User: What chemical problem does this site on S-adenosylmethionine decarboxylase from Bacteroidota pose for a 64-residue minibinder?

Target sequence: MSNIYKEGLHILATLKEVAMDKLSTYESFALLIQALITAHDLKDLGSVFHNFEGGGFTAVVCLSESHISIHTWPEYALLNMDIYLSNFSRVNDAVVEQLFAALQDYFGGVVHDLVKVKR

Starting binder: DEEEEEEEEELIRAGLKAIAGTVENMKKEGYSDEKIIKTAIRKLKRLMRFVEELRREMRRRRRQ

The two are predicted to dock like this:
């Protein structure tokens, strides 16, 4: 086991021009996230999903290897997301990129304010 | 029913894309074909189990 901290990849992004039906409620997103967690052998330690009155949702998925978060804003046709996985047990940089791509495919829209940082 | 079928297909496609990405990365990292195949099969089995559990849950909700 290495004694050196291995920085993980953290992707932050806004998706704009997203269709209303994808932003309004979390149920379909929650199913997608579980499919991705299964496919990537990630371990869900607990998740919170909340639908706001009037439309929109927020979600935080706690993973053994870090987290995923989403907050939608239907009134602006956008969402903010962040995806962060540690590299302690295995290298997850490609998984972070694949998760971002999968969420982009699900929500559609245009990528804005994309930041990729190692920490 | 038709909307549920489309959602299920979307979930399966997302899972298959994730598995394909894993295979591609393993190839780049030099894993043996045997290891790659075993990994892909295990992941596919887990994905299909998830889908079956989802179908079972949807059937239960319709009966209520």
């Amino acid at each position: 086991m290495s004694n050196i901290y291995k920085e993980g990849l953290h992707i932050l992004a806004t998706l704009k021009e997203v269709a209303m039906d994808k932003l309004s409620t979390y149920e379909s997103f929650a199913l997608l996230i579980q499919a991705l967690i299964t496919a990537h052998d990630l371990k869900d330690l607990g998740s919170v999903f909340h639908n706001f009155e009037g439309g929109g949702f927020t979600a935080v998925v706690c993973l053994s290897e870090s987290h995923i978060s989403i907050h939608t804003w239907p009134e602006y046709a956008l969402l903010n997301m962040d995806i962060y996985l540690s590299n302690f047990s295995r290298v997850n940089d490609a998984v972070v990129e694949q998760l971002f791509a999968a969420l982009q495919d699900y929500f559609g829209g245009v990528v804005h304010d994309l930041v990729k940082v190692k920490r | 029913d038709e909307e549920e079928e489309e959602e299920e297909e979307e979930l399966i496609r997302a899972g298959l894309k994730a598995i394909a990405g894993t295979v591609e990365n393993m190839k780049k990292e030099g894993y043996s074909d045997e290891k790659i195949i075993k990994t892909a099969i295990r992941k596919l089995k887990r994905l299909m189990r998830f889908v079956e559990e989802l179908r079972r849950e949807m059937r239960r909700r319709r009966r209520q």

Advisor: The binder has to cover a greasy, mostly helical surface while satisfying the polar groups around it. The target's Leu31, Leu32, Ala35 and Ala39 supply the nonpolar part, and its acidic Asp41 sits in an adjoining loop. Every structure and binding effect here comes from computation, not experiment.

User: Each step builds on the incumbent, the best design so far, and the replacements are all in the binder. Would glutamate in place of Lys43 be worth keeping?

Advisor: No, predicted binding declines sharply. Lys43, on the second helix, forms a salt bridge with the target's Asp41 and a hydrogen bond to its Ala39 backbone. Glutamate can do neither and probably repels Asp41, which may explain why no reliable bound arrangement emerges.

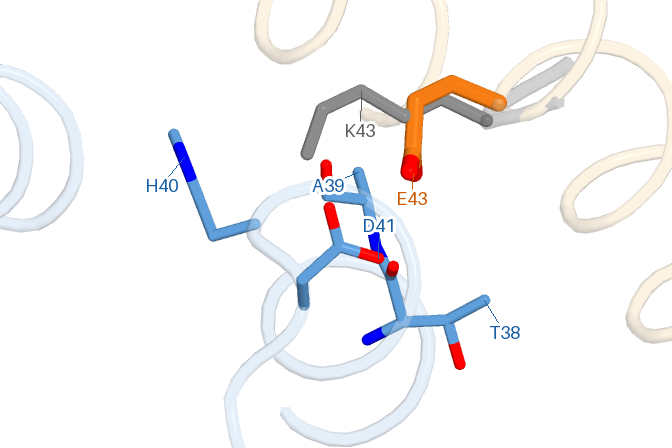
Glutamate in place of Lys43, overlaid on the earlier pose near target Ala39 and Asp41, with the old side chain gray, the new one orange and target residues blue. In every panel, a dashed line is a polar contact in that particular model; the text goes by what most predictions agree on, which may be fewer bonds.

User: Do proline in place of Glu7 and tyrosine in place of Phe50 make this a weaker binder?

Advisor: Yes, far weaker in the prediction, with no dependable pose. Glu7, on the first helix, hydrogen-bonds to the target's Ser28 and touches its Leu31, while Phe50, on the second, rests against target Gln34 and Ala35. Proline could disrupt the helix, and tyrosine's hydroxyl might fit poorly. Either could be responsible.

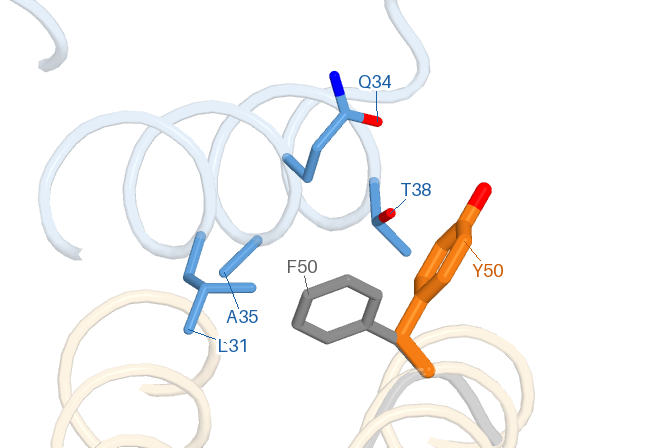
Tyrosine in place of Phe50, overlaid on the earlier pose beside target Gln34 and Ala35.

User: Would ordering glutamine in place of Glu10 and lysine in place of Ala18 give me a better binder?

Advisor: No, a much worse one is predicted, and its placement is uncertain. Glutamine gives up the charge that pairs Glu10 with the target's Lys22. Ala18 nestles against the target's His40, where a long, charged chain may have no room.

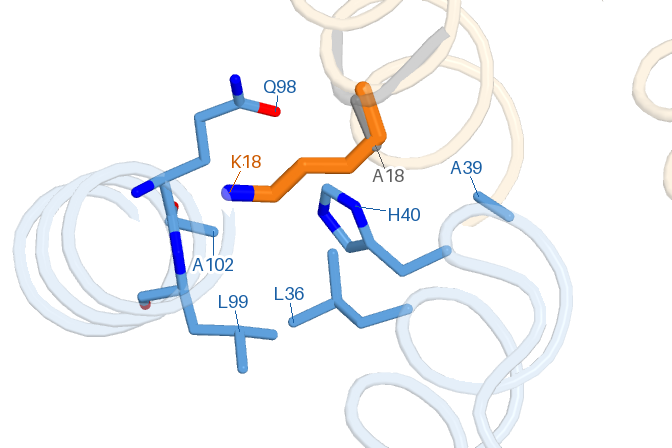
Lysine in place of Ala18, overlaid on the earlier pose near target Leu36, Ala39 and His40.

User: What is the impact of glutamine in place of Glu10, now with isoleucine in place of Leu47?

Advisor: Predicted binding strength decreases. Gln10 trades the salt bridge to target Lys22 for contact with target Tyr106. Ile47 meets target Ala39, whereas leucine only grazes Ala35 and Thr38. The lost charge pair may be the cost, though neither replacement is isolated. Since this variant still docks, Lys18 looks the likelier culprit in the previous step.

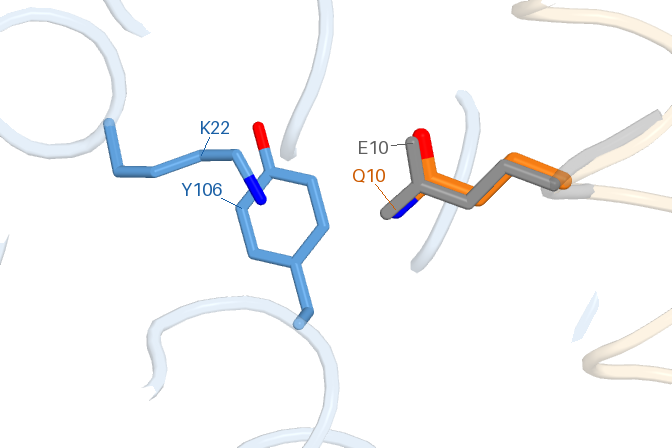
Glutamine in place of Glu10, with target Lys22 and Tyr106.

User: Is tryptophan in place of Phe50 likely to be harmful?

Advisor: Yes, it is predicted to weaken binding. The larger ring keeps the contacts with target Gln34 and Ala35 and also reaches Thr38, so the contacts alone don't explain the decline.

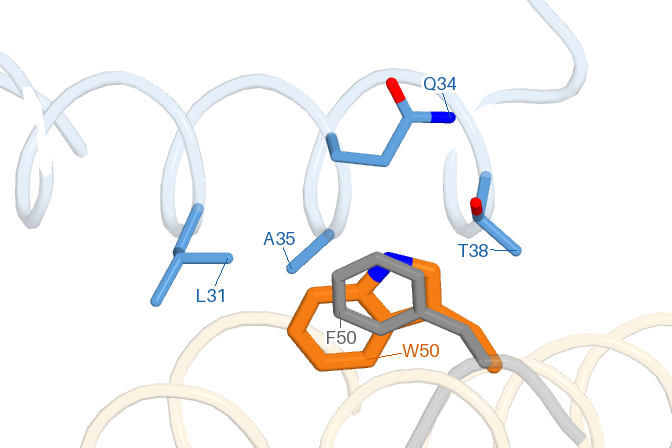
Tryptophan in place of Phe50, beside target Gln34, Ala35 and Thr38.

User: If lysine in place of Arg46 were adopted, would it be worth keeping?

Advisor: Yes, predicted binding improves, and this becomes the incumbent. Lysine preserves the salt bridge from the second helix to target Asp41 and also lies against target Thr38. Its slimmer tip may fit this spot more easily than arginine's broad guanidinium group.

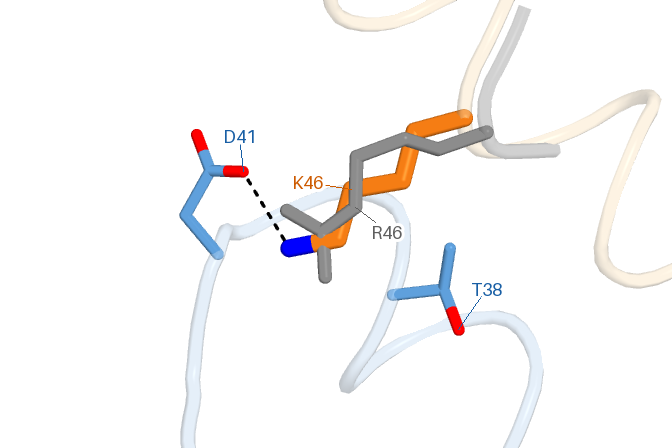
Lysine in place of Arg46, with target Thr38 and Asp41.

User: Do aspartate in place of Glu7 and lysine in place of Thr22 weaken the binder?

Advisor: Yes, modelled binding is weaker. Aspartate, one carbon shorter, loses steady contact with both Ser28 and Leu31 of the target. Binder position 22 only brushes target Gln98 with either side chain. Lost reach is a plausible cause, but the lysine could contribute.

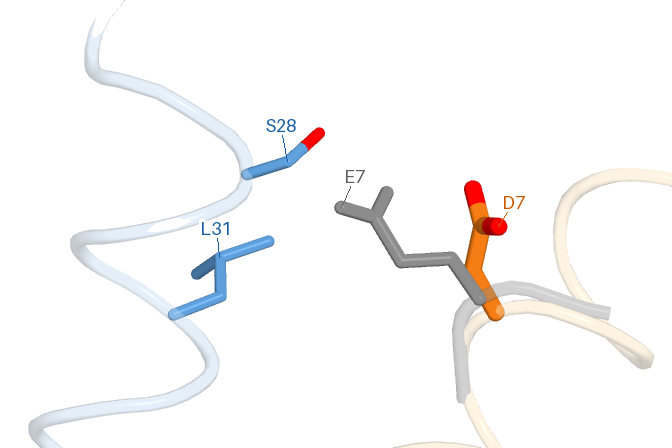
Aspartate in place of Glu7, near target Ser28 and Leu31.

User: Would aspartate in place of Gly21 and leucine in place of Phe50 give me a better binder?

Advisor: No, a roughly equivalent one is predicted, so the incumbent stays. Asp21 leans on target Gln98, which glycine hardly reaches. Leu50 keeps target Gln34 and Ala35 but not Thr38, which Phe50 touches in this incumbent.

Elsewhere, the binder's Thr22, Asn25 and Lys43 gain hydrogen bonds to the target's Ala39 backbone, Gln98 and Thr38 backbone, respectively. Meanwhile binder Leu11 loses target Leu32, Lys17 loses its salt bridge to Asp105, and Ala18 loses His40. Gains and losses seem to cancel.

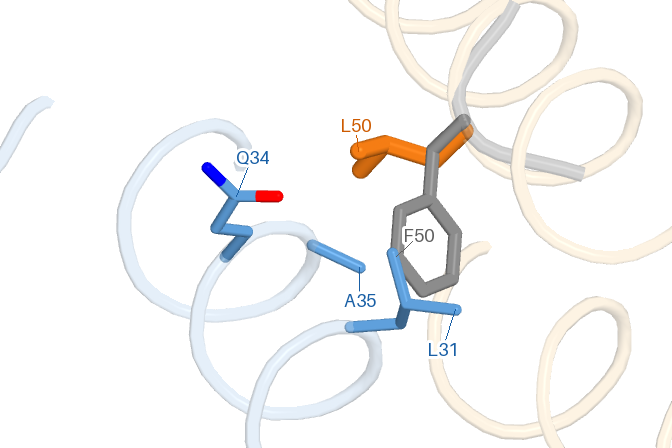
Leucine in place of Phe50, with the old binder overlaid on the new pose beside target Leu31, Gln34 and Ala35.

User: How do leucine in place of Thr22 and tyrosine in place of Leu54 affect binding strength?

Advisor: It drops steeply in the prediction, leaving no trustworthy pose. Thr22 is marginal to the interface, but Leu54 makes a nonpolar contact with the target's Leu31. A rigid, hydroxyl-bearing ring might spoil that fit, although Leu22 cannot be cleared.

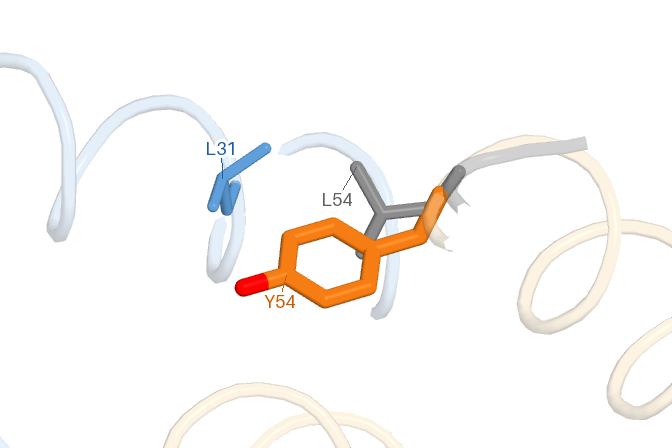
Tyrosine in place of Leu54, overlaid on the earlier pose next to target Leu31.

User: Are tyrosine in place of Arg42 and tyrosine in place of Phe50 likely to be harmful?

Advisor: Yes, severely, by the prediction, and the complex is poorly defined. Tyr42 cannot reproduce arginine's salt bridge with target Asp41, and Tyr50 again brings a hydroxyl toward target Gln34 and Ala35. Both variants with Tyr50 fare badly, but each carries another plausible cause.

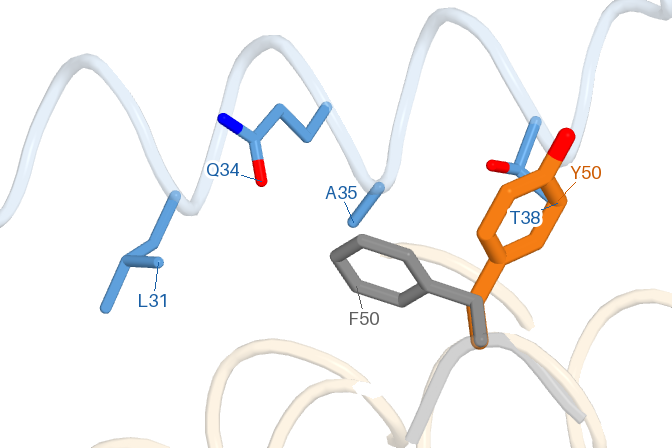
Tyrosine in place of Phe50, overlaid on the earlier pose near target Gln34, Ala35 and Thr38.

User: Would glutamine in place of Asn25 and glutamate in place of Asp33 be worth keeping?

Advisor: Yes, computed binding improves, and both join the incumbent. Position 25 touches target Ala94 before and after, and position 33 has no lasting target contact, so the contacts offer no explanation. Both new residues favor helices more than the old ones, which might steady the binder.

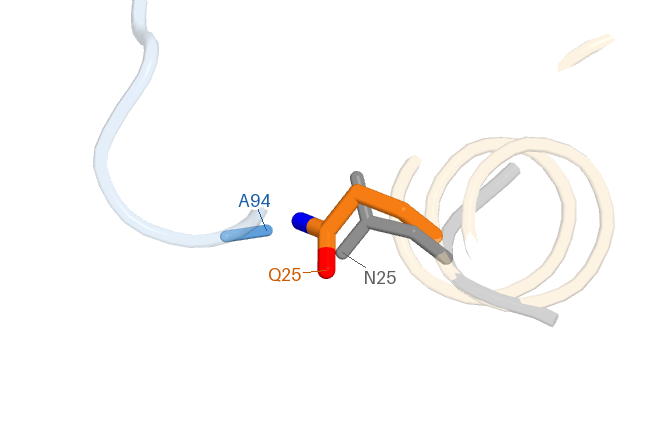
Glutamine in place of Asn25, beside target Ala94.

User: On this incumbent, does tryptophan in place of Phe50 make a weaker binder?

Advisor: No, predicted binding is essentially unchanged. The ring again adds target Thr38 to Gln34 and Ala35, and again the wider coverage brings no benefit. Its cost seems to depend on the rest of the binder. Phe50 stays.

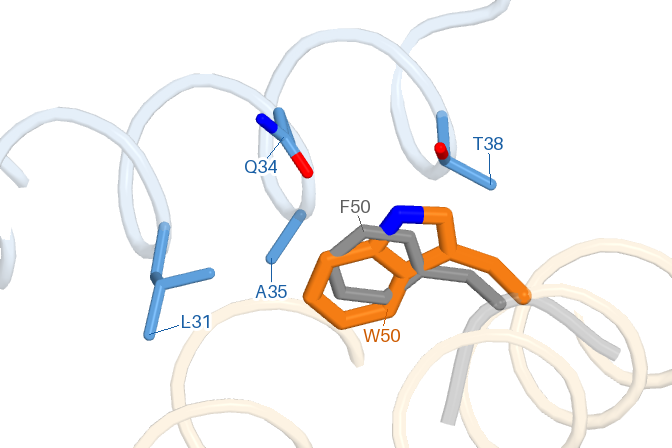
Tryptophan in place of Phe50, with target Leu31, Gln34, Ala35 and Thr38.

User: Would ordering methionine in place of Gln25 and arginine in place of Lys46 give me a better binder?

Advisor: No, the prediction is far worse. Met25 still touches target Ala94. Arg46 keeps the Asp41 salt bridge and Thr38 contact, and even adds a hydrogen bond to the target's Thr38 backbone, so the contacts don't account for the drop. Arginine trails lysine in the earlier direct comparison, but methionine may share the blame.

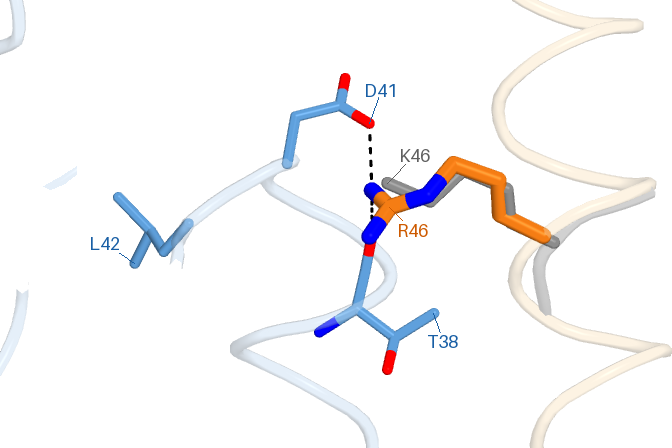
Arginine in place of Lys46, near target Thr38, Asp41 and Leu42.

User: What is the impact of valine in place of Leu47 and isoleucine in place of Val51?

Advisor: Predicted binding strength increases, and the pair is carried forward. Val47 settles against target Ala39, where leucine only skims Ala35 and Thr38. Position 51 stays clear of the target, so isoleucine may act within the binder. The credit cannot be divided, and since Ile47 also reaches Ala39 in a losing variant, that contact guarantees nothing.

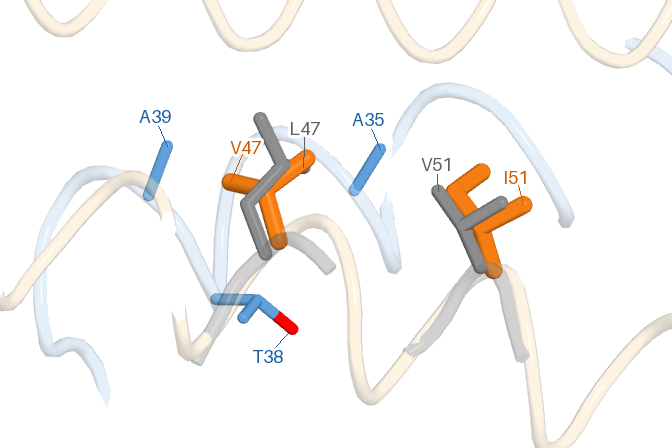
Valine in place of Leu47 and isoleucine in place of Val51, with target Ala35, Thr38 and Ala39.

User: Are alanine in place of Ile37 and tryptophan in place of Phe50 likely to be harmful?

Advisor: Yes, a large loss is predicted. Trp50 touches target Leu31 as well as Gln34 and Ala35. Position 37 makes no steady target contact either way, but shrinking it might loosen the binder's own core. Tryptophan's part remains uncertain.

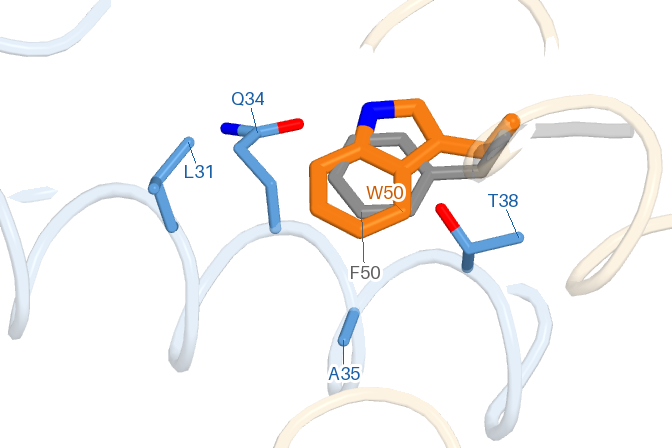
Tryptophan in place of Phe50, beside target Leu31, Gln34 and Ala35.

User: Would alanine in place of Glu24, together with tryptophan in place of Phe50, be worth adopting?

Advisor: No, modelled binding declines greatly. Neither residue at position 24 holds onto the target, and Trp50 keeps target Gln34 and Ala35, but binder Leu11 loses target Leu32. With tryptophan common to both steps, this incumbent may tolerate the bigger ring poorly, though it is not tried alone here.

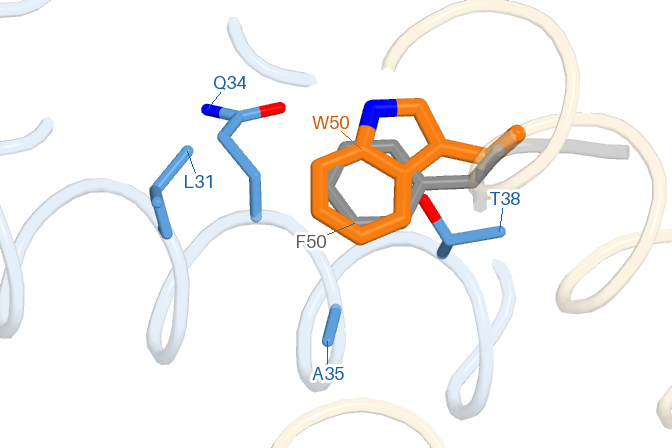
Tryptophan in place of Phe50, near target Gln34 and Ala35.

User: Do leucine in place of Ala18 and valine in place of Leu54 make this a weaker binder?

Advisor: Yes, much weaker by prediction, with no convincing docked arrangement. Leucine may crowd target His40, as lysine might at the same position, while the shorter valine may fall short of target Leu31. The two effects can't be separated.

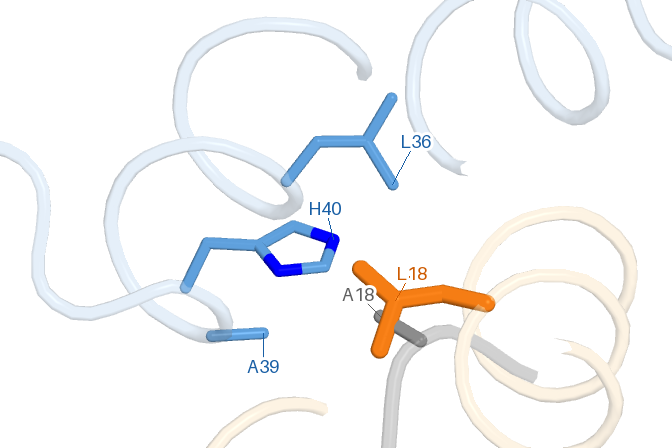
Leucine in place of Ala18, overlaid on the earlier pose near target Leu36, Ala39 and His40.

User: Would ordering phenylalanine in place of Leu11 give me a better binder?

Advisor: No, a far worse one is expected, and its binding mode is unresolved. Leu11, on the first helix, fits among the target's Leu31, Leu32 and Ala35. Phenylalanine is also nonpolar, so this lone replacement suggests that size and shape matter here.

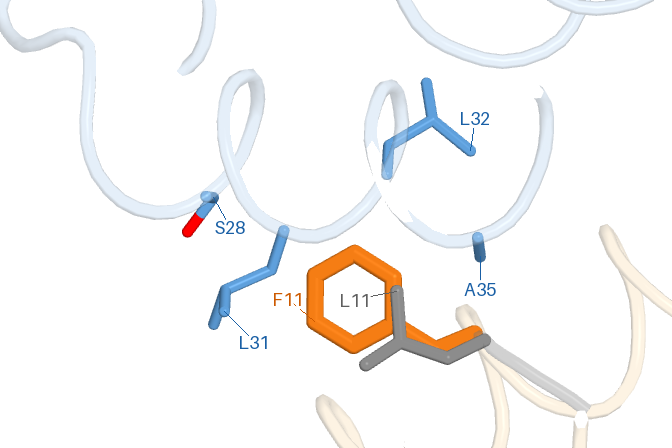
Phenylalanine in place of Leu11, overlaid on the earlier pose among target Leu31, Leu32 and Ala35.

User: How do asparagine in place of Asp1 and leucine in place of Glu7 affect binding strength?

Advisor: It is about the same in the prediction, so the incumbent stands. Position 1 stays off the target. Leu7 gives up the hydrogen bond to target Ser28 but keeps Leu31. Set beside the aspartate variant, this hints that reaching Leu31 matters more than that bond.

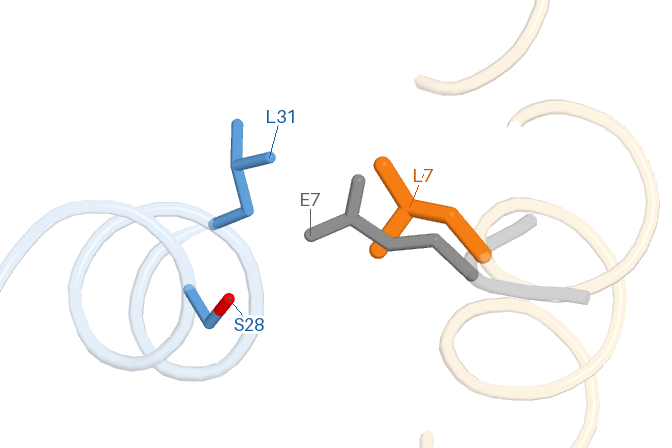
Leucine in place of Glu7, with target Ser28 and Leu31.

User: Which design comes out best, and what does this target want?

Advisor: The best carries Gln25, Glu33, Lys46, Val47 and Ile51. It is predicted to bind far better than the starting design, with a confidently modelled interface.

Final binder: DEEEEEEEEELIRAGLKAIAGTVEQMKKEGYSEEKIIKTAIRKLKKVMRFIEELRREMRRRRRQ

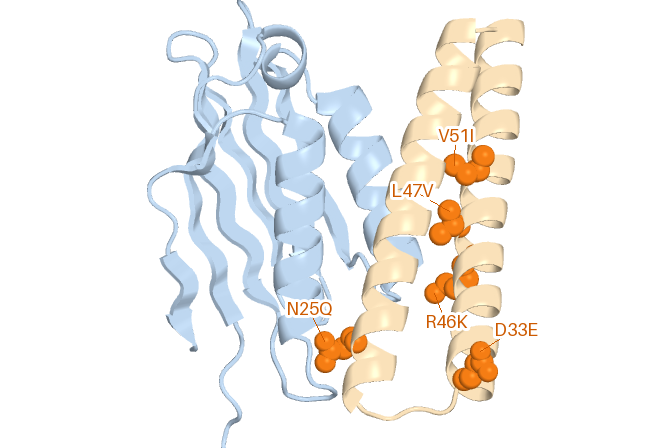
The whole final complex, with the target pale blue, the binder pale orange and side chains that differ from the start as orange spheres.

The predictions favor positive charge at binder positions 42, 43 and 46 around target Asp41, with lysine preferred at 46. They favor well-fitted nonpolar side chains along the target's helix: Leu11 and Leu54 at Leu31, Phe50 at Gln34 and Ala35, and Val47, accompanied by Ile51, at Ala39. The best design also keeps a small Ala18 against target His40, Lys17 paired with Asp105, the Gly21 backbone bonded to Gln98, Gln25 on Ala94, and enough length at position 7 to reach Leu31.

They argue most directly against glutamate at 43 and phenylalanine at 11, and tryptophan at 50 never helps. Larger residues at 18, tyrosine at 50, proline or aspartate at 7, and replacements at 42 or 54 also look risky, though that evidence comes only from paired changes.